# Reshaping a minibinder against an Mth938-like protein

The target was an Mth938-like domain-containing protein from Pseudomonadota, possibly a single domain of a longer chain. Its site combined a strand near the N-terminus, the face of a helix and residues near the C-terminus.

Target sequence: MLLSPVRALAWQDAPPVDALTVAHLGDLFDLDVQPEFLLVGTGAALRQPPRAFVRELEGRGIGVEVMDSRAAARAWGVLRAEERWIVAALMPLV

Starting minibinder, 83 residues: SPPRETLTFSAAEIRSSLAAVKALIRAAARRRADGGVVVIRFAPEASVADRRAVYGIIADLILDLANEPGRQPEFRFEEPRPN

The predicted pose of the binder on its target:
């Protein structure tokens, strides 16, 4: 599931965590204002994405926060209620 | 244009029953599994805490619905634009 301040939609062909690239996010960052950071939900358990993925986003000025998908969904809800301009990419629990 | 359904939540509705809010959003999502859009709108008096509760419901529903057969709708959030 891909989440932004303006919409939530199904994440078609979500990759395994260890193969995650910025290209897999499609137009998630196509917003009027650049998001502060991306929440990555890694599924049922915490896993680390490739360092190259994190470095690419940080090079654009976008932070990366990694957690399991349930924790990421909860964090997204909290941050959006505070009107924080953030996005999330949630891998399925299975 | 894709089918669209708008849900507007007041502070009173949210505080009265989060289970009822969740049921309304789930039912709309089921109806729009035809490739449609569910628009979520808050009444002006809904507080930050009220909106947080509904965003939490949406996040939980998104994860639950991903495990069910059928298409997911697109959700859209009607909030003031940042500027």
């Amino acid at each position: 599931m891909l989440l932004s301040p303006v919409r939530a939609l199904a994440w078609q062909d979500a990759p395994p965590v260890d193969a995650l690239t910025v290209a897999h996010l499609g137009d998630l960052f196509d917003l009027d204002v650049q998001p502060e950071f991306l929440l990555v939900g890694t599924g049922a358990a915490l896993r680390q994405p490739p360092r190259a993925f994190v470095r690419e986003l940080e090079g654009r000025g976008i932070g990366v926060e990694v957690m399991d998908s349930r924790a990421a969904a909860r964090a997204w809800g909290v941050l959006r209620a505070e009107e924080r301009w953030i996005v999330a990419a949630l891998m399925p629990l299975v | 244009s894709p089918p669209r359904e708008t849900l507007t939540f007041s502070a009173a509705e949210i505080r009265s029953s989060l289970a009822a809010v969740k049921a309304l959003i789930r039912a709309a999502a089921r109806r729009r599994a035809d490739g449609g859009v569910v628009v979520i709108r808050f009444a002006p008096e809904a507080s930050v805490a009220d909106r947080r509760a509904v965003y939490g419901i949406i996040a939980d529903l998104i994860l639950d619905l991903a495990n069910e057969p059928g298409r997911q709708p697109e959700f859209r959030f009607e909030e003031p634009r940042p500027n």

Nothing was tested at the bench: all structures and binding effects were model predictions.

The binder's third helix lay along the target's helix, from S69 to A81, and reached M1. Its third strand paired with the target's V6 and A8 through backbone hydrogen bonds. Each trial swapped one or more binder residues in the reference, meaning the best design up to that point.

## The third helix and the paired strand

Trial 1 made the swap I62L, and the call was that binding went up. I62 had rested against the target's M1, whereas leucine only grazed M1, L3 and A8. Farther along, the binder's D64 gained a salt bridge to the target's R70, and its N67 hydrogen-bonded to the backbone of the target's L93. The benefit may have come from how the helix settled. This design became the reference.

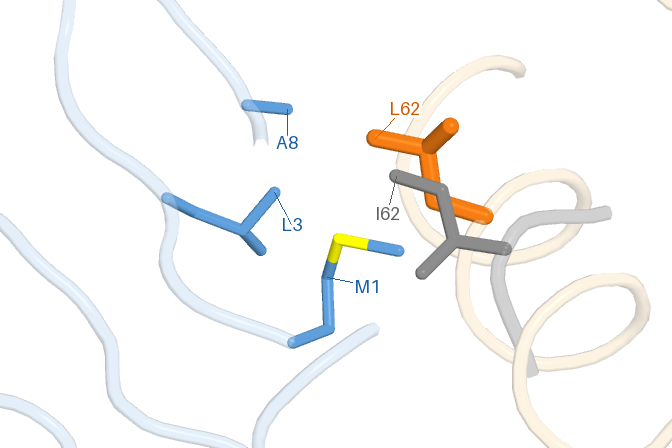
I62L beside the target's M1, L3 and A8, with the old side chain gray, the new one orange and target residues blue. Here and below, any dashes link polar atoms that lie close in one sampled model; a bond that most other predictions lack is treated as absent in the text.

In trial 2, the F77Y mutant was expected to bind far less avidly than the reference. F77 had paired its backbone with the target's V6 and nestled against V6, R7, A8 and W76. With tyrosine, the model could not place the binder reliably. The site probably lacked room or a polar partner for the added hydroxyl, and F77 stayed.

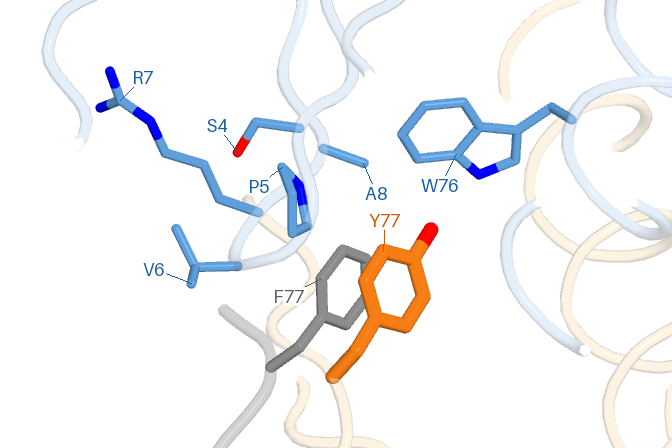
F77Y with the target's S4 through A8 and W76.

Trial 3 tried L63M, and modelled binding moved downward. Leucine had touched the target's S69, R70, L90 and L93. Methionine traded R70 for M1, while the binder's F75 lost its packing against the target's A8. The longer, more flexible chain perhaps seated the helix less well, and L63 was kept.

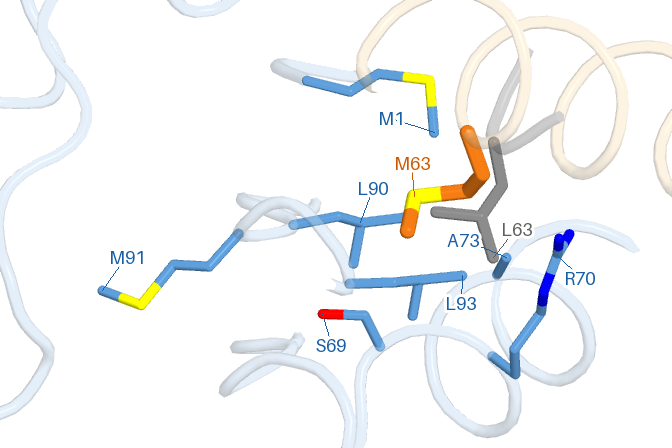
L63M among target residues including M1, S69, R70, L90 and L93.

For R52Y, in trial 4, the prediction was weaker binding. Tyrosine kept arginine's contact with the target's A81 and added R80, but the binder's N67 hydrogen bond and F75 packing disappeared. Removing a positive charge near the target's E82 and E83 may also have hurt. The swap was dropped.

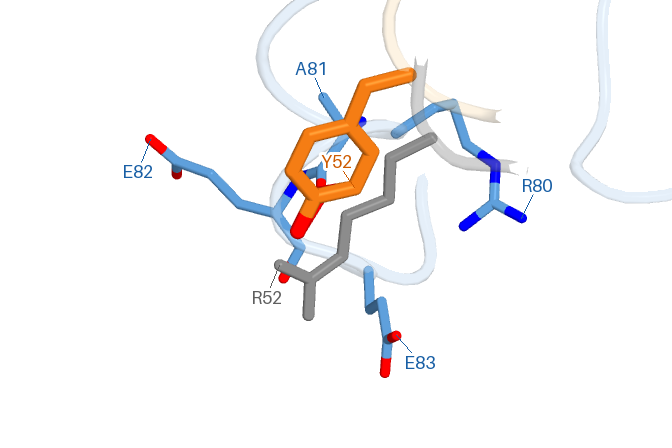
R52Y next to the target's R80, A81, E82 and E83.

The F75L mutant of trial 5 was predicted to bind less avidly than the reference. Leucine preserved the backbone hydrogen bond to the target's A8 but no longer packed against it, suggesting that the ring's reach mattered. Elsewhere, the binder's R52 gained a salt bridge to the target's E82, while its E79 came close to the like-charged E83. F75 remained.

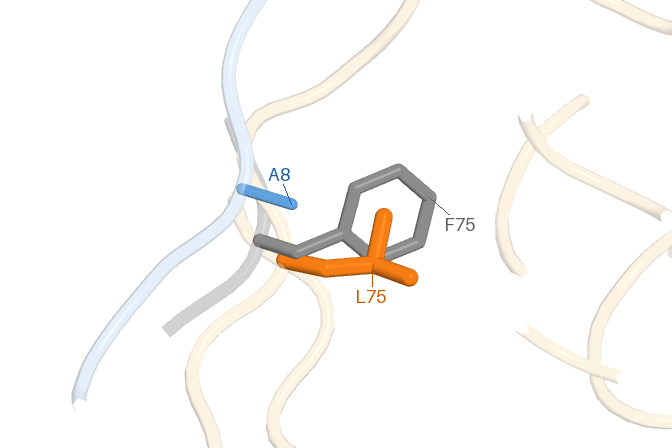
F75L beside the target's A8.

After Y55E, in trial 6, computed binding fell. Tyrosine had lain against the target's W76 and R80. Glutamate formed a salt bridge with R80 but gave up that packing, and the binder's N67 let go of the target's L93. An exposed charge pair apparently could not replace nonpolar cover, so the reference stood.

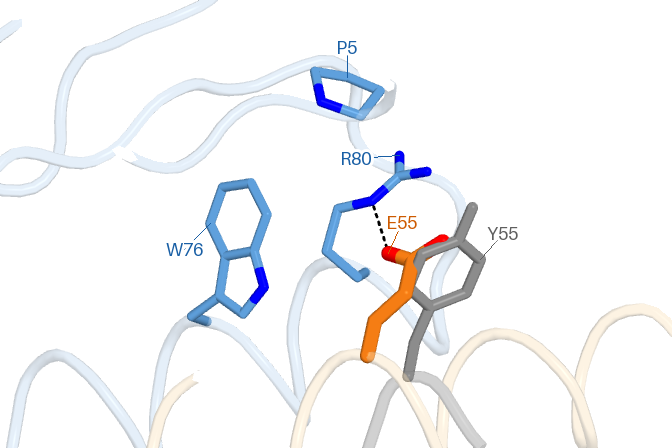
Y55E with the target's P5, W76 and R80.

## The middle and far end of the helix

Trial 7 combined A59W, L62M and R76Q, and the call was that binding dropped sharply. Alanine had sat against the target's A73, and tryptophan spread onto L3, A8 and W76 as well. M62 met the target's M1, A8 and L9, while Q76, like the arginine before it, only brushed the target's strand. The binder's Y55 lost the target's W76, and its N67 lost L93. Crowding was plausible, though no single swap could be blamed, and none was kept.

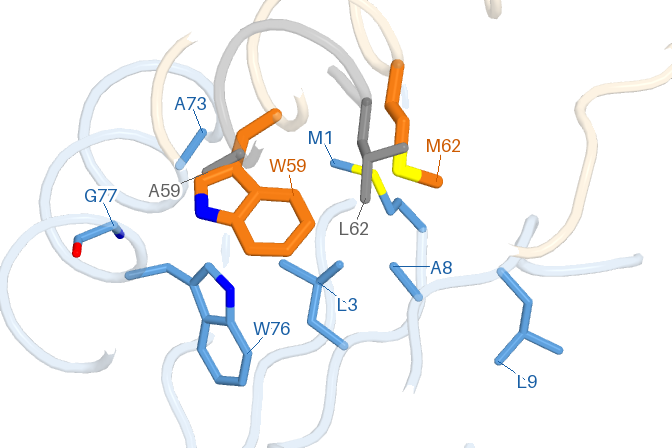
A59W and L62M among target residues including M1, L3, A8, L9, A73 and W76.

Trial 8 tested A59F alone, a mutant expected to bind much less avidly. The ring reached beyond the target's A73 to M1 and L90, but the binder shifted. Its L63 left the target's S69 and R70, and its D64 salt bridge broke. Together with trial 7, this suggested that the helices approached too closely here for an aromatic side chain. A59 stayed.

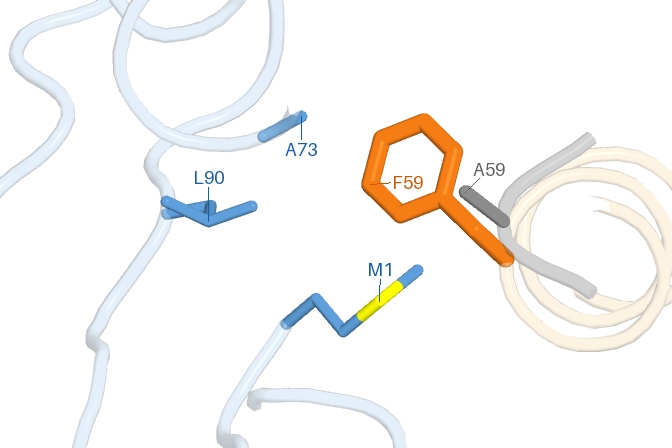
A59F with the target's M1, A73 and L90, the old binder laid onto the new pose.

Trial 9 introduced R32E, R52K and A66L, and modelled binding moved upward. Position 32 had no lasting target contact in either form, and lysine retained arginine's contact with the target's A81. Where alanine had scarcely reached the target's M1, L66 packed against M1, L90 and L93 and made a backbone hydrogen bond with L93. The binder's I58 and L62 also met the target's W76, although the D64 salt bridge was lost. Filling a hydrophobic patch was an appealing explanation, but the swaps were not separated. All three entered the reference.

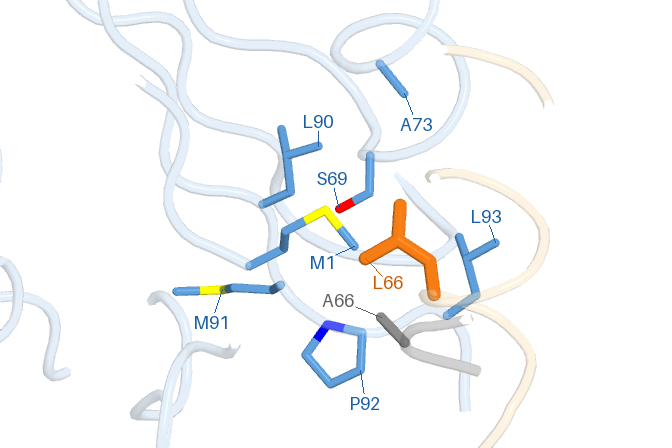
A66L among target residues including M1, S69, L90 and L93.

## Across the helices and the strand

With Y55L, in trial 10, predicted binding was essentially flat. Tyrosine had covered the target's W76, R80 and A81, while leucine held only R80, and the binder's L62 picked up the target's A8. Set beside Y55E, this suggested that nonpolar bulk mattered more than the ring itself. The reference kept Y55.

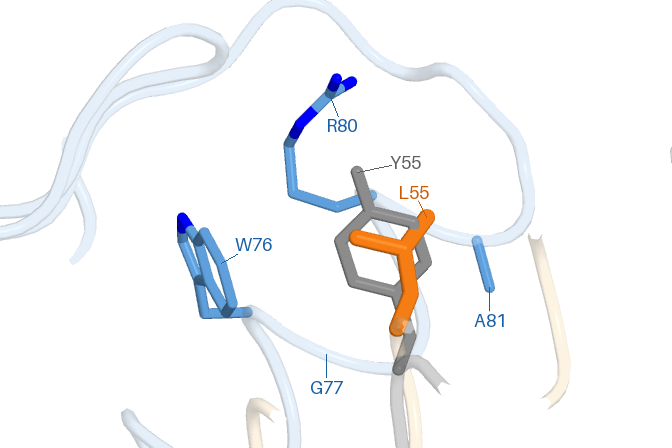
Y55L beside the target's W76, G77, R80 and A81.

The S16A mutant of trial 11 was expected to bind about as well as the reference. Neither residue, in the binder's first helix, made steady contact with the target. The salt bridge from the binder's R51 to the target's E83 vanished, as it had in trial 10, without evident cost. The swap was not adopted.

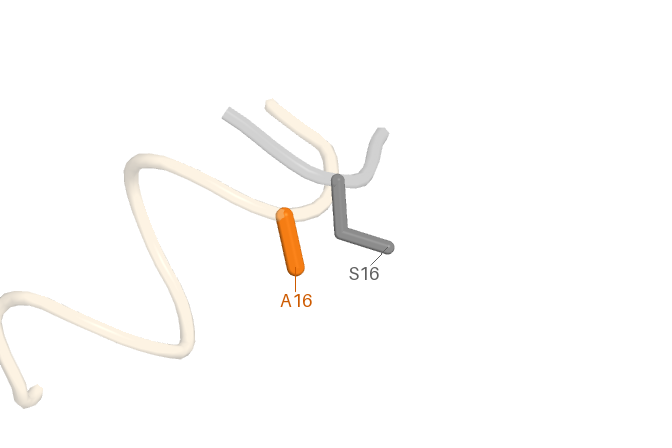
S16A, with no target residue near enough to draw.

Trial 12 brought K52Q, L65M and L66I together, and computed binding moved downward. Glutamine still touched the target's A81 but carried no charge. M65 lost leucine's contact with the target's M1. I66 kept L90 and L93 and added M91 and P92, yet gave up M1 and the backbone hydrogen bond. Uncovering M1 may have contributed, though the swaps could not be judged individually. All were discarded.

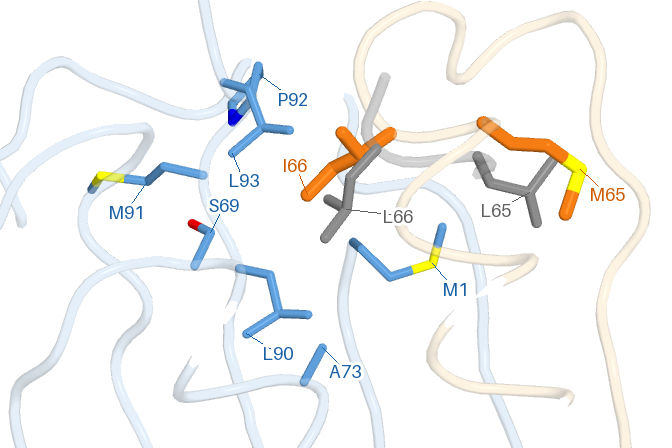
L66I and L65M with target residues including M1 and L90 through L93.

For K52E, L66S and F77L, in trial 13, the call was that binding fell steeply. E52 touched the target's V78 and A81, placing negative charge near an acidic stretch. S66 abandoned the hydrophobic patch and merely skimmed the target's P92. L77 preserved the strand pairing but lost the target's A8. The binder shifted, and any of these changes could have been responsible. The reference was unchanged.

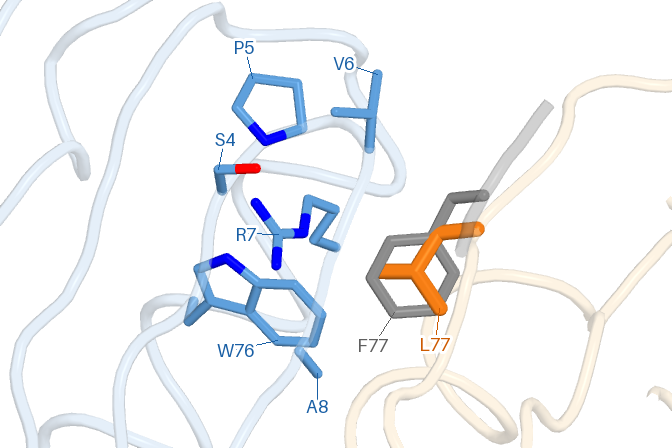
F77L with the target's S4 through A8 and W76.

## The tail loop and the helix end

In trial 14, the E79P mutant was predicted to bind more avidly than the reference. Neither residue held a steady target contact, so the effect was probably indirect. Proline may have stiffened the loop, and it removed a charge that had approached the target's E83 in trial 5. The binder's Y55 gained a hydrogen bond to the target's R80 and its L66 reached S69, although its R51 drew near the like-charged R80. This design became the reference.

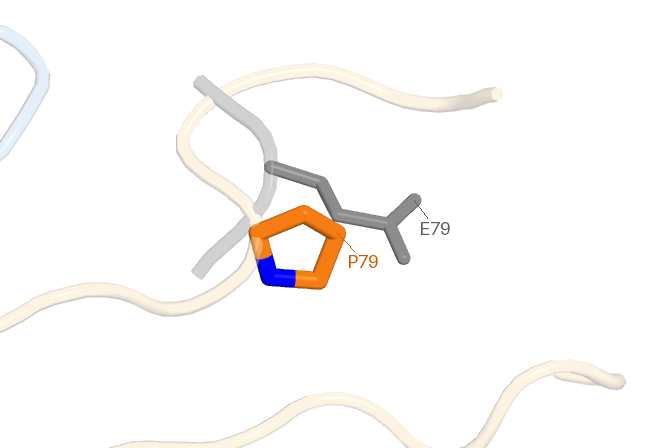
E79P, with no target residue close enough to show.

Trial 15 made L66P, and modelled binding moved far downward. Leucine had contacted the target's M1, S69, L90 and L93, whereas proline held nothing steadily and the binder moved. Proline lacks a backbone NH, so it probably disturbed the helix as well as emptying the patch. L66 was retained.

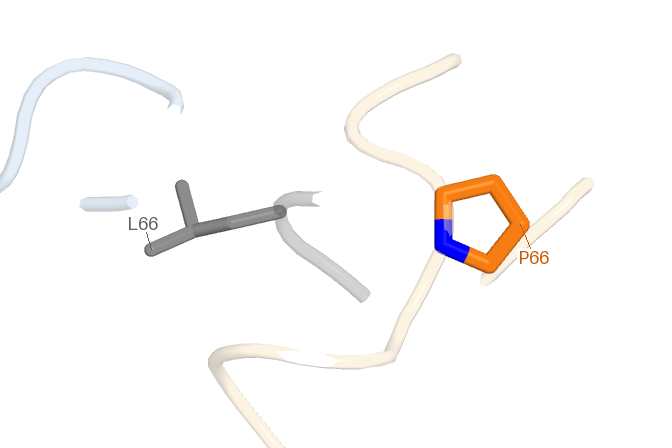
L66P, with the old binder laid onto the new pose and no target residue within drawing range.

For R81L, in trial 16, the prediction was that binding went down. The binder's arginine had lain against the target's W85, a contact that leucine did not maintain. The Y55 hydrogen bond to the target's R80 also went. Arginine's long chain and flat, charged tip suit a tryptophan ring, which may explain the loss. R81 stayed.

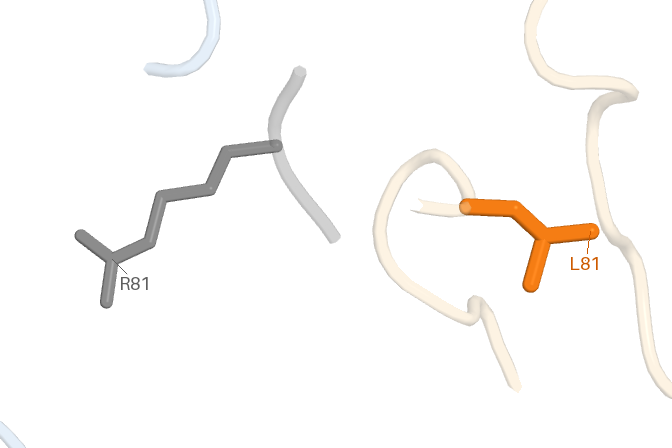
R81L, with the old binder laid onto the new pose and no target residue near enough to appear.

## What this target wants

The best design came from trial 14 and carried R32E, R52K, I62L, A66L and E79P. It was predicted to bind far better than the starting design, with a confidently modelled interface.

Final sequence: SPPRETLTFSAAEIRSSLAAVKALIRAAARREADGGVVVIRFAPEASVADRKAVYGIIADLLLDLLNEPGRQPEFRFEPPRPN

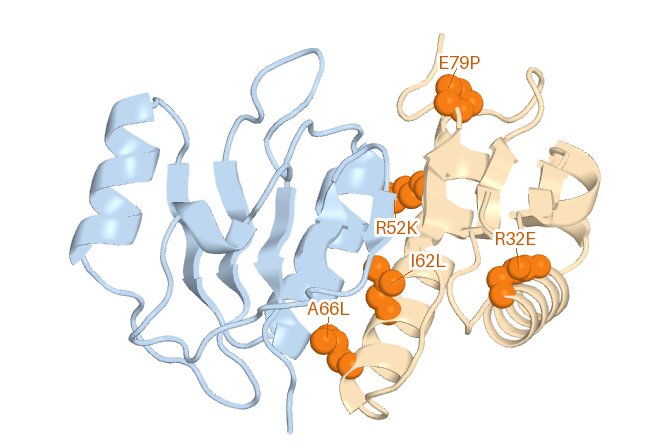
The final complex, with the target pale blue, the binder pale orange and side chains that differ from the start as orange spheres.

The predictions favored a hydrophobic helix face, with leucines at binder positions 62, 65 and 66 gathered around the target's M1, and L66 extending to L90 and L93. Leucine also suited position 63, against the target's helix, while position 59 was best left small. Position 55 accepted tyrosine or leucine beside the target's R80, and lysine at 52 ended up paired with the target's E82.

Along the strand, the predictions favored backbone pairing with the target's V6 and A8, supported by phenylalanines at binder positions 75 and 77. In the tail, they favored proline at 79 and arginine at 81, against the target's W85.

They disfavored aromatic bulk at binder positions 52 and 59, glutamate at 55, proline at 66 and tyrosine at 77. Extra contacts or a new salt bridge did not reliably improve predicted binding when packing elsewhere was lost.